User: How can a binder cover exposed aromatic rings, accommodate an acidic side chain among them and satisfy a stretch of open backbone? That is the problem at this site on a Streptomyces protein of peptidase inhibitor family I36.

The target is: MFGTTGSRIGLAAGAVTAALGLTLTTAGSAAAVTEKNGLLTNYEMGFYYNSNQAGCVFDIFYGDSNFGNDVFKGSCAGSGQSVNNNTASYHNMDYVTWNVYTGVDYSGTIGYIPAGYVGNASATFKNTISSARPQ

The starting 86-residue minibinder is: DIDFEELNNRPFNPKKMRLTLRYGEDEELVVYVEQDPDKPNTYTIKYGPKPGKTAQLKTITVTLPPGTTLTKEQFKEVLKEILKLI

The predicted pose of the binder on its target:
């Protein structure tokens, strides 16, 4: 019996997994992880408008080369304002360190936010971050 | 052609890891792997191709024979299957 229904056809996948002695089960996403919706979830790096993880959060798991293209979203402090130069604290819920930069296109001064980190931006990075990407 | 260390600059650690695969000129796939803490032969893999607007991670479960754990070569084959799904 090949894979289940859902949104994917698993015929080729099922055949390959059987040859490898593996079972792959494609399950529908039970909890979607969605970028840039103002809801910080597991797997995402969070950039908060205010210190101490207060206010709106900008939530991403892909790199973003220009924070000027994005605004904070939600019913929270900072909503509608540009994310560029407007981050005061972090919550890195991703599995890897994230690099933060004071210039767009990963330019300027580089900083490092370890996986799992919860804390305020230093003087160098408070309200100066213009791009970021996972390490 | 997948080199985990070169792609991630990290050793293979399927207990808990993230990697980014680049394919095509501007295509990226993020992959997260987590071993079930109570079932060492079972792994949850979440993956998502680079989006136009909003990325959502999709989930597969990999189950090996009891008493075994995922090897790098088996994982490379799983990644090849994931690439067929996107």
């Amino acid at each position: 019996m090949f894979g289940t229904t859902g949104s994917r056809i698993g015929l080729a996948a099922g055949a390959v997994t059987a040859a490898l002695g593996l079972t792959l089960t494609t399950a529908g996403s039970a909890a979607a992880v969605t970028e840039k919706n103002g809801l910080l979830t597991n797997y995402e790096m969070g950039f908060y408008y205010n210190s101490n993880q207060a206010g709106c959060v900008f939530d991403i798991f892909y790199g973003d080369s220009n924070f000027g293209n994005d605004v904070f979203k939600g019913s929270c402090a900072g909503s509608g304002q540009s994310v560029n130069n407007n981050t005061a604290s972090y919550h890195n819920m991703d599995y890897v360190t994230w690099n933060v930069y004071t210039g767009v296109d990963y330019s300027g001064t580089i900083g490092y936010i370890p996986a799992g980190y919860v804390g305020n931006a230093s003087a160098t990075f408070k309200n100066t971050i213009s791009s970021a990407r996972p390490q | 052609d997948i080199d985990f260390e070169e792609l991630n600059n990290r050793p293979f650690n399927p207990k808990k890891m993230r990697l980014t695969l680049r394919y095509g000129e501007d295509e990226e796939l993020v992959v997260y792997v987590e071993q079930d803490p109570d079932k060492p032969n079972t792994y949850t893999i979440k993956y998502g191709p680079k989006p136009g607007k909003t990325a959502q991670l999709k989930t597969i479960t990999v189950t090996l024979p009891p008493g075994t754990t995922l090897t790098k070569e088996q994982f490379k084959e799983v990644l090849k299957e994931i690439l067929k799904l996107i």

Expert: The structures and binding outcomes here all come from computed models of the complex, not from measurements. Each variant makes swaps in the binder and is compared with the working design, the best so far.

User: Can I order G48V with A55P without worrying about losing binding?

Expert: Yes, predicted binding improves greatly. In strand 3, G48 only grazes target Y62, whereas valine rests against target F61. Loop residue 55 trades packing against target F61 and Y62 for packing and a backbone hydrogen bond with target V33. Added nonpolar surface and a stiffer loop may both help, although binder E34 loses its hydrogen bond to target Y95. Both swaps carry forward.

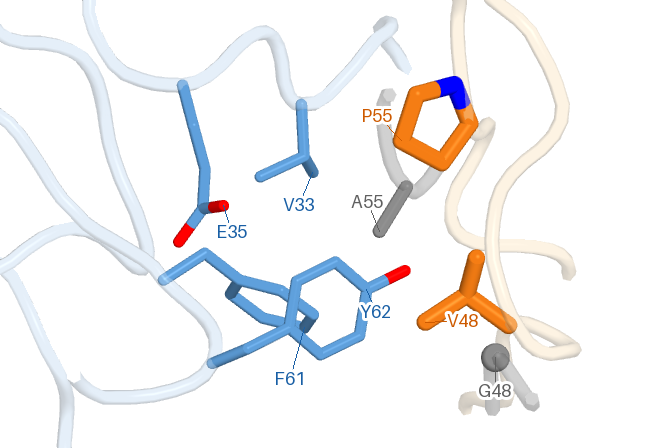
G48V and A55P near target V33, F61 and Y62, with old side chains gray, new ones orange and target residues blue. In every panel, a dashed line is a polar contact in that particular model; the description keeps to bonds found in a majority of the models.

User: Do R18K, P51M and Q74A make the association less stable?

Expert: Yes, far less stable in the prediction, with no reliable bound arrangement. In strand 1, R18 forms a salt bridge with target D94 and a hydrogen bond to the backbone of target F61. Lysine keeps the charge but may not manage both. The swaps also replace P51, which skims target Y62, and Q74, against target L22, so the cause is not isolated.

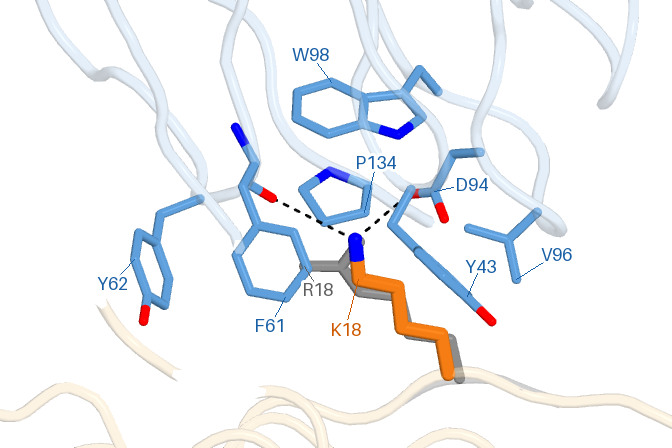
R18K beside target F61, D94, V96 and P134.

User: Do R10E and P51E make this binder stickier?

Expert: No, it is predicted to be less sticky. Loop residues R10 and P51 brush target Q135 and Y62 respectively, and neither glutamate holds a contact. Such light contacts explain little, though extra negative charge may be unwelcome.

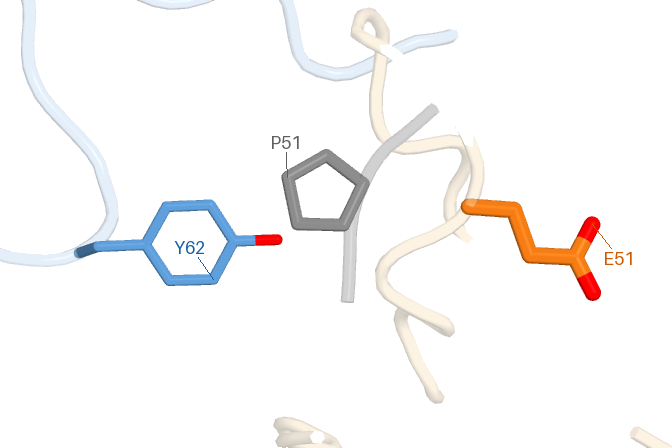
P51E beside target Y62.

User: Does the variant with R10Q, R18F and L85A enhance binding?

Expert: No, modelled binding falls sharply, and the binder's placement becomes uncertain. R10 hardly reaches the target and L85, in helix 2, has no lasting contact. Suspicion therefore falls on R18F, since phenylalanine cannot form the salt bridge to target D94.

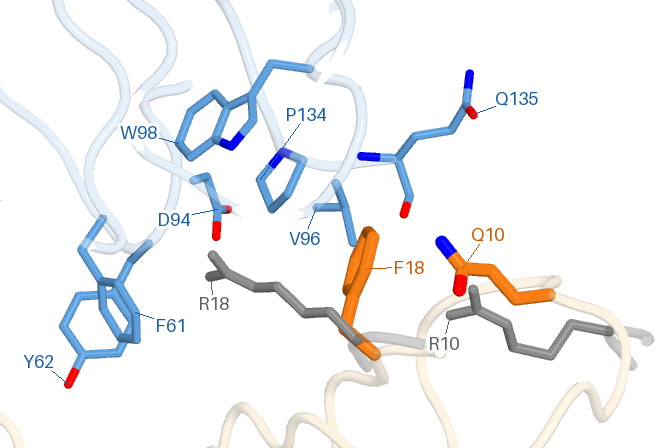
R18F and R10Q overlaid on the working design's pose, near target F61, D94 and Q135.

User: Can I order L57D with I60V without risking binding?

Expert: No, binding is expected to drop steeply, and no convincing complex emerges. Loop residue L57 lies against target Y43, and I60 in strand 4 against target L24 and T26. Aspartate brings charge to a nonpolar contact and valine shortens another; either could hurt.

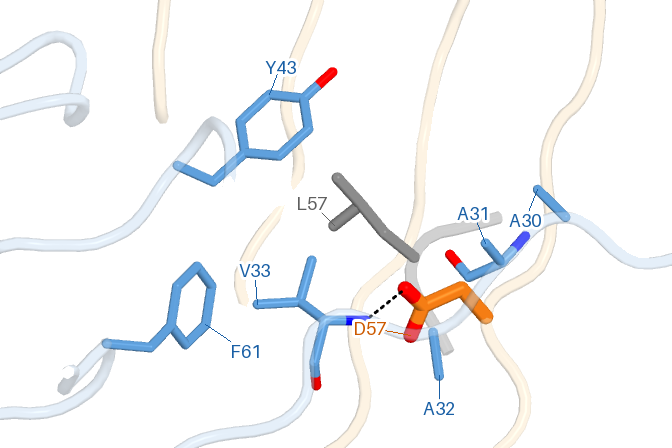
L57D near target V33, Y43 and F61.

User: Do V30I and Y32E destabilize the association?

Expert: Yes, predicted stability falls greatly, leaving no trustworthy pose. In strand 2, V30 covers target F61 and Y62, while Y32 meets target Y43 and F61 and hydrogen-bonds to target D94. Glutamate removes the ring and would put acid beside acid, a plausible cause, though V30I comes with it.

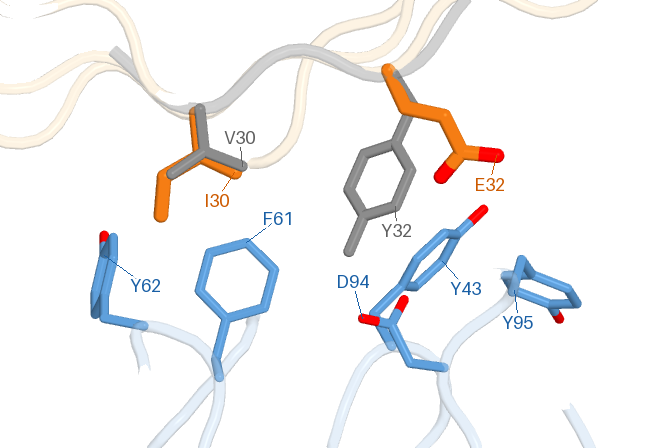
Y32E and V30I overlaid on the working design's pose, near target Y43, F61, Y62 and D94.

User: Does Y32F make the binder stickier?

Expert: Yes, it is predicted to be stickier. Removing the hydroxyl costs the hydrogen bond to target D94, but the ring keeps target Y43 and F61 and adds Y95. Binder R18 shifts its packing from target F61 to D94, while binder E34 and R10 gain hydrogen bonds to target Y95 and the Q135 backbone, respectively. A plain ring may suit this aromatic patch and leave the acid to the arginine. Y32F carries forward.

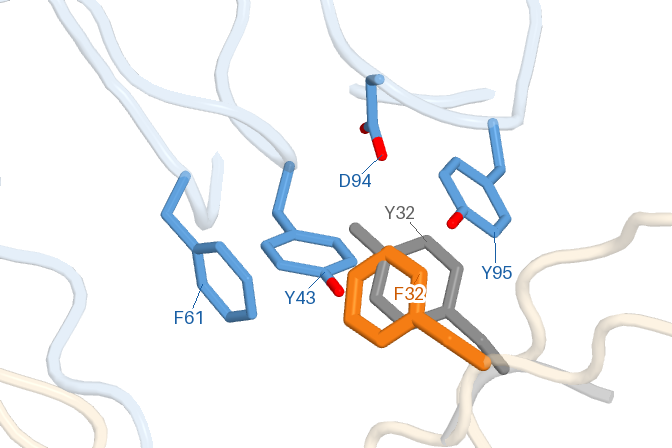
Y32F among target Y43, F61, D94 and Y95.

User: Does the variant with R18M and P55L enhance binding?

Expert: No, computed binding is much weaker, without a dependable pose. Methionine cannot reproduce R18's salt bridge to target D94, and leucine may loosen the loop where P55 meets target V33, F61 and Y62. The effects cannot be separated.

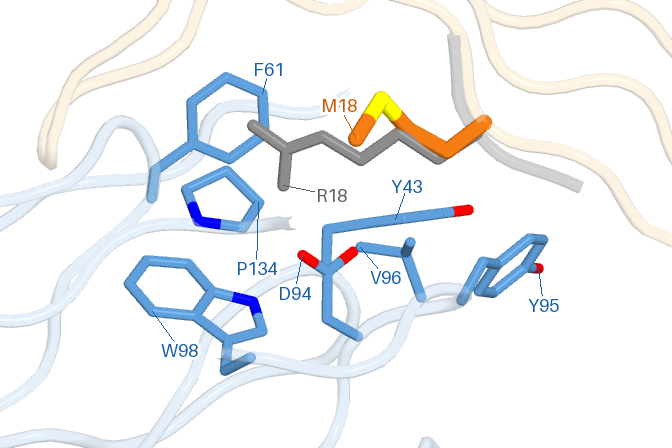
R18M overlaid on the working design's pose, near target F61, D94 and V96.

User: Can I order F32E with T59S and expect to keep binding?

Expert: No, predicted binding drops heavily, and the binder finds no clear placement. T59 in strand 4 bonds to target A27 through its backbone, which serine could also do. The likelier cause is replacing F32 with a charge amid target Y43, F61 and Y95.

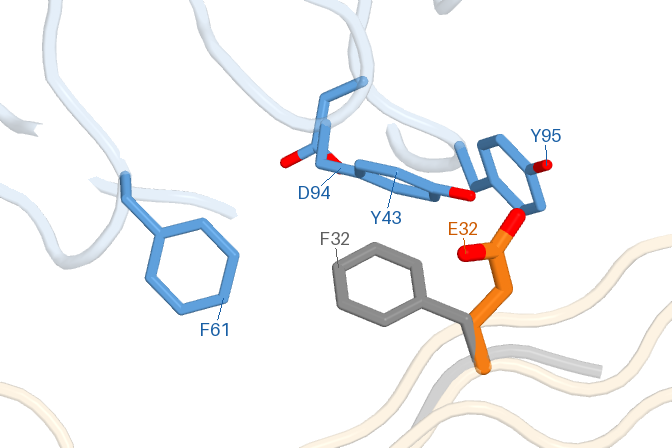
F32E overlaid on the working design's pose, among target Y43, F61, D94 and Y95.

User: Do V48I and L64P make the association less stable?

Expert: Yes, the modelled association is less stable. Isoleucine keeps valine's contact with target F61, but loop residue 64 goes from resting against target L22 to skimming G21 and L22. That loss, or crowding at position 48, may outweigh new contacts such as binder P65 with target G21.

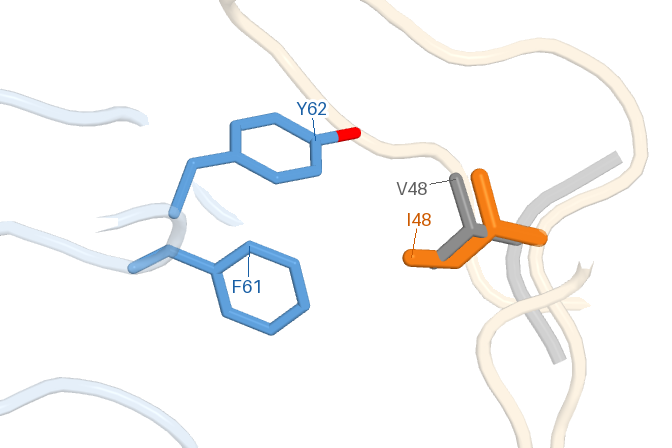
V48I beside target F61 and Y62.

User: Do T54F and L57F make it stickier?

Expert: No, less sticky, by prediction. Loop position 54 loses its contact with target T34. F57 keeps leucine's contacts and adds packing against target A31 and V33, so touching more residues there does not guarantee a better design. Either swap could be responsible.

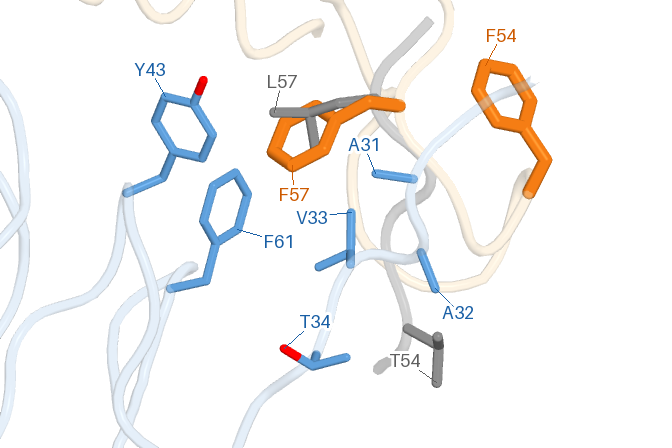
T54F and L57F near target A31, V33, T34 and Y43.

User: Does V30I alone enhance binding?

Expert: No, predicted binding is essentially unaltered. Isoleucine reaches target Y62 as well as F61, but binder R10, K53 and T54 lose contacts with target Q135, E35 and T34, respectively. Gains and losses may cancel, and the working design keeps valine.

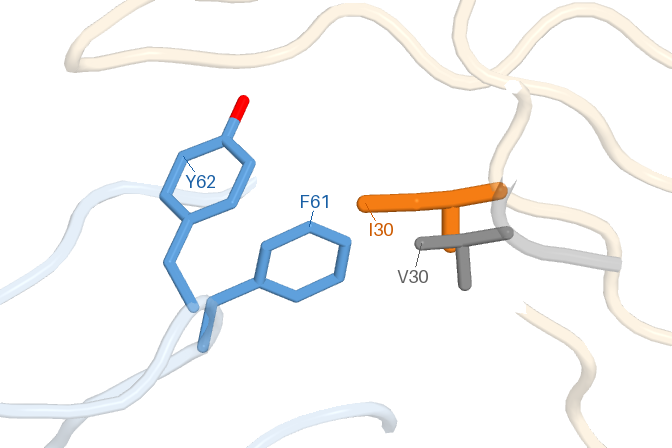
V30I beside target F61 and Y62.

User: Can I order V30I, K50R and I86L without losing binding?

Expert: No, binding is expected to drop. I30 again reaches target Y62, while loop positions 50 and 86 hold no contact before or after. Among other losses, binder R18 gives up its hydrogen bond to the target F61 backbone. That may matter, but the contacts do not show how the swaps cause it.

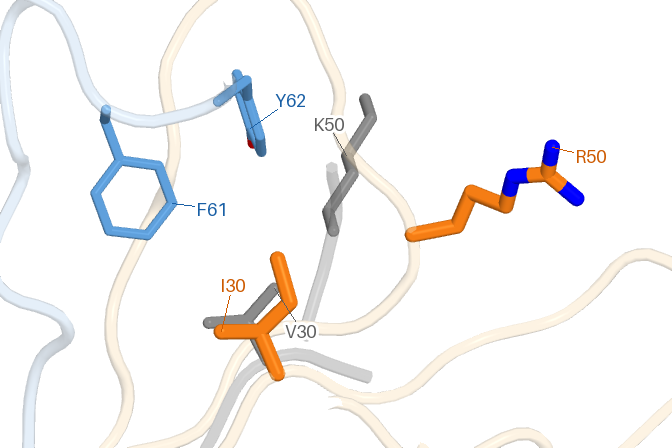
V30I and K50R with target F61 and Y62.

User: Does E81F make the association less stable?

Expert: No, computed stability is about the same. Either side chain on helix 2 lies against target L24, suggesting that a ring adds little here. Binder Q74 gains a hydrogen bond to the target L20 backbone, while binder R10 loses its bond to target Q135. The swap is not kept.

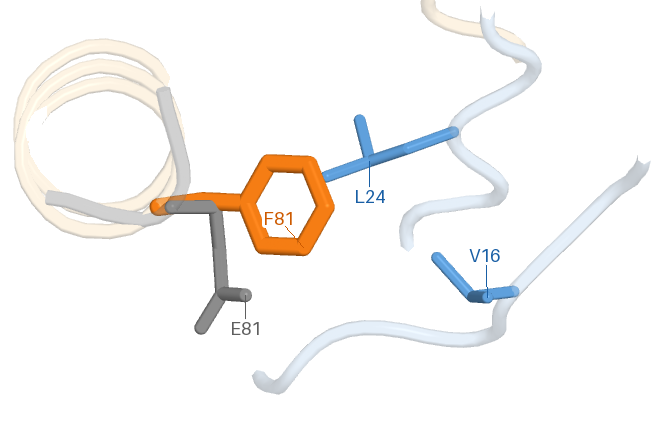
E81F near target V16 and L24.

User: Do F32Y and K58R make the binder stickier?

Expert: No, it is modelled as less sticky. Position 58 in strand 4 only brushes the target around A30 either way. Restoring the hydroxyl restores the bond to target D94 but undoes the contacts that binder R10, R18 and E34 gain with Y32F. This fits a preference for phenylalanine, though K58R may contribute.

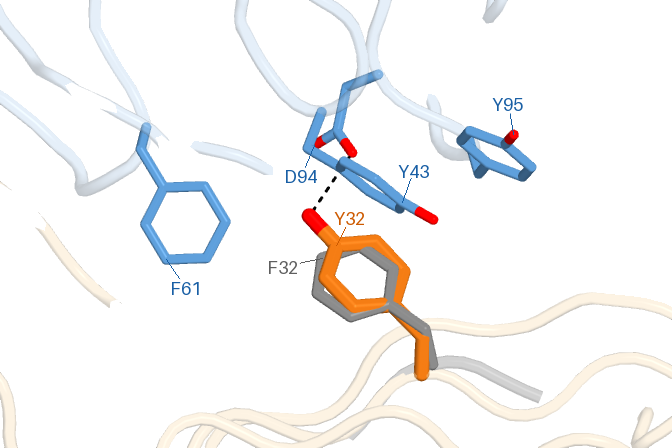
F32Y among target Y43, F61, D94 and Y95.

User: Does the variant with V30I, K53G and F75L enhance binding?

Expert: Yes, it enhances predicted binding. I30 adds target Y62, and loop residue 53 exchanges a backbone hydrogen bond with target E35 for one to Y62, perhaps helped by glycine's flexibility. Position 75 in helix 2 has no persistent target contact either way. Since V30I alone is neutral, the gain probably needs at least one of the other swaps. All three carry forward.

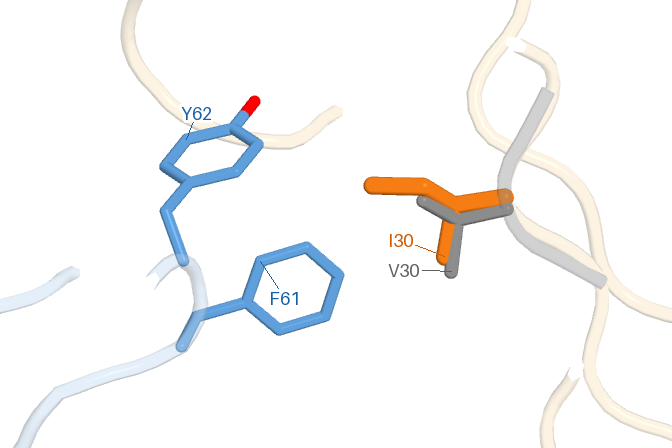
V30I next to target F61 and Y62.

User: Which design is best overall?

Expert: The one carrying V30I, Y32F, G48V, K53G, A55P and F75L, which is predicted to bind far better than the start, with a confidently modelled interface.

Its sequence is: DIDFEELNNRPFNPKKMRLTLRYGEDEELIVFVEQDPDKPNTYTIKYVPKPGGTPQLKTITVTLPPGTTLTKEQLKEVLKEILKLI

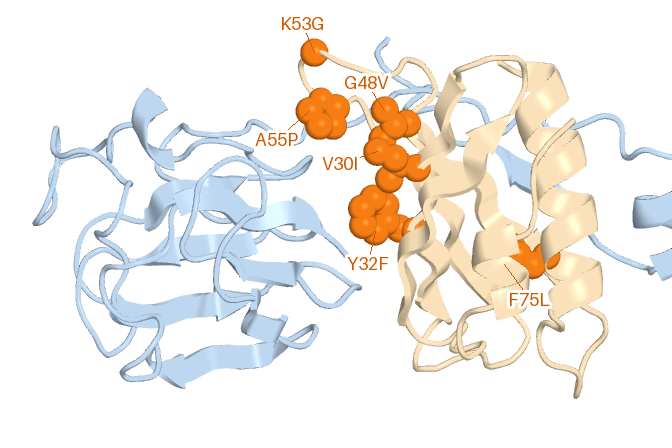
The final complex, with the target pale blue, the binder pale orange and side chains that differ from the start as orange spheres.

User: What does this target want from a binder?

Expert: The predictions favor arginine at binder position 18, pairing with target D94 and the F61 backbone, and phenylalanine at 32, among target Y43, F61 and Y95. Around these, they favor nonpolar side chains: valine or isoleucine at 30, valine at 48, proline at 55 and leucine at 57, with glycine at 53 in the loop. Binder T59, T61 and T63 pair backbone to backbone with target A27, T25 and T23, while binder I60, V62 and L64 cover the neighboring target side chains.

They disfavor replacing R18, putting acids at 32 or 57, restoring the hydroxyl at 32 and placing proline at 64. Most of these preferences are inferred from combined swaps; the predicted advantage of phenylalanine over tyrosine at 32 is the one gain shown in isolation.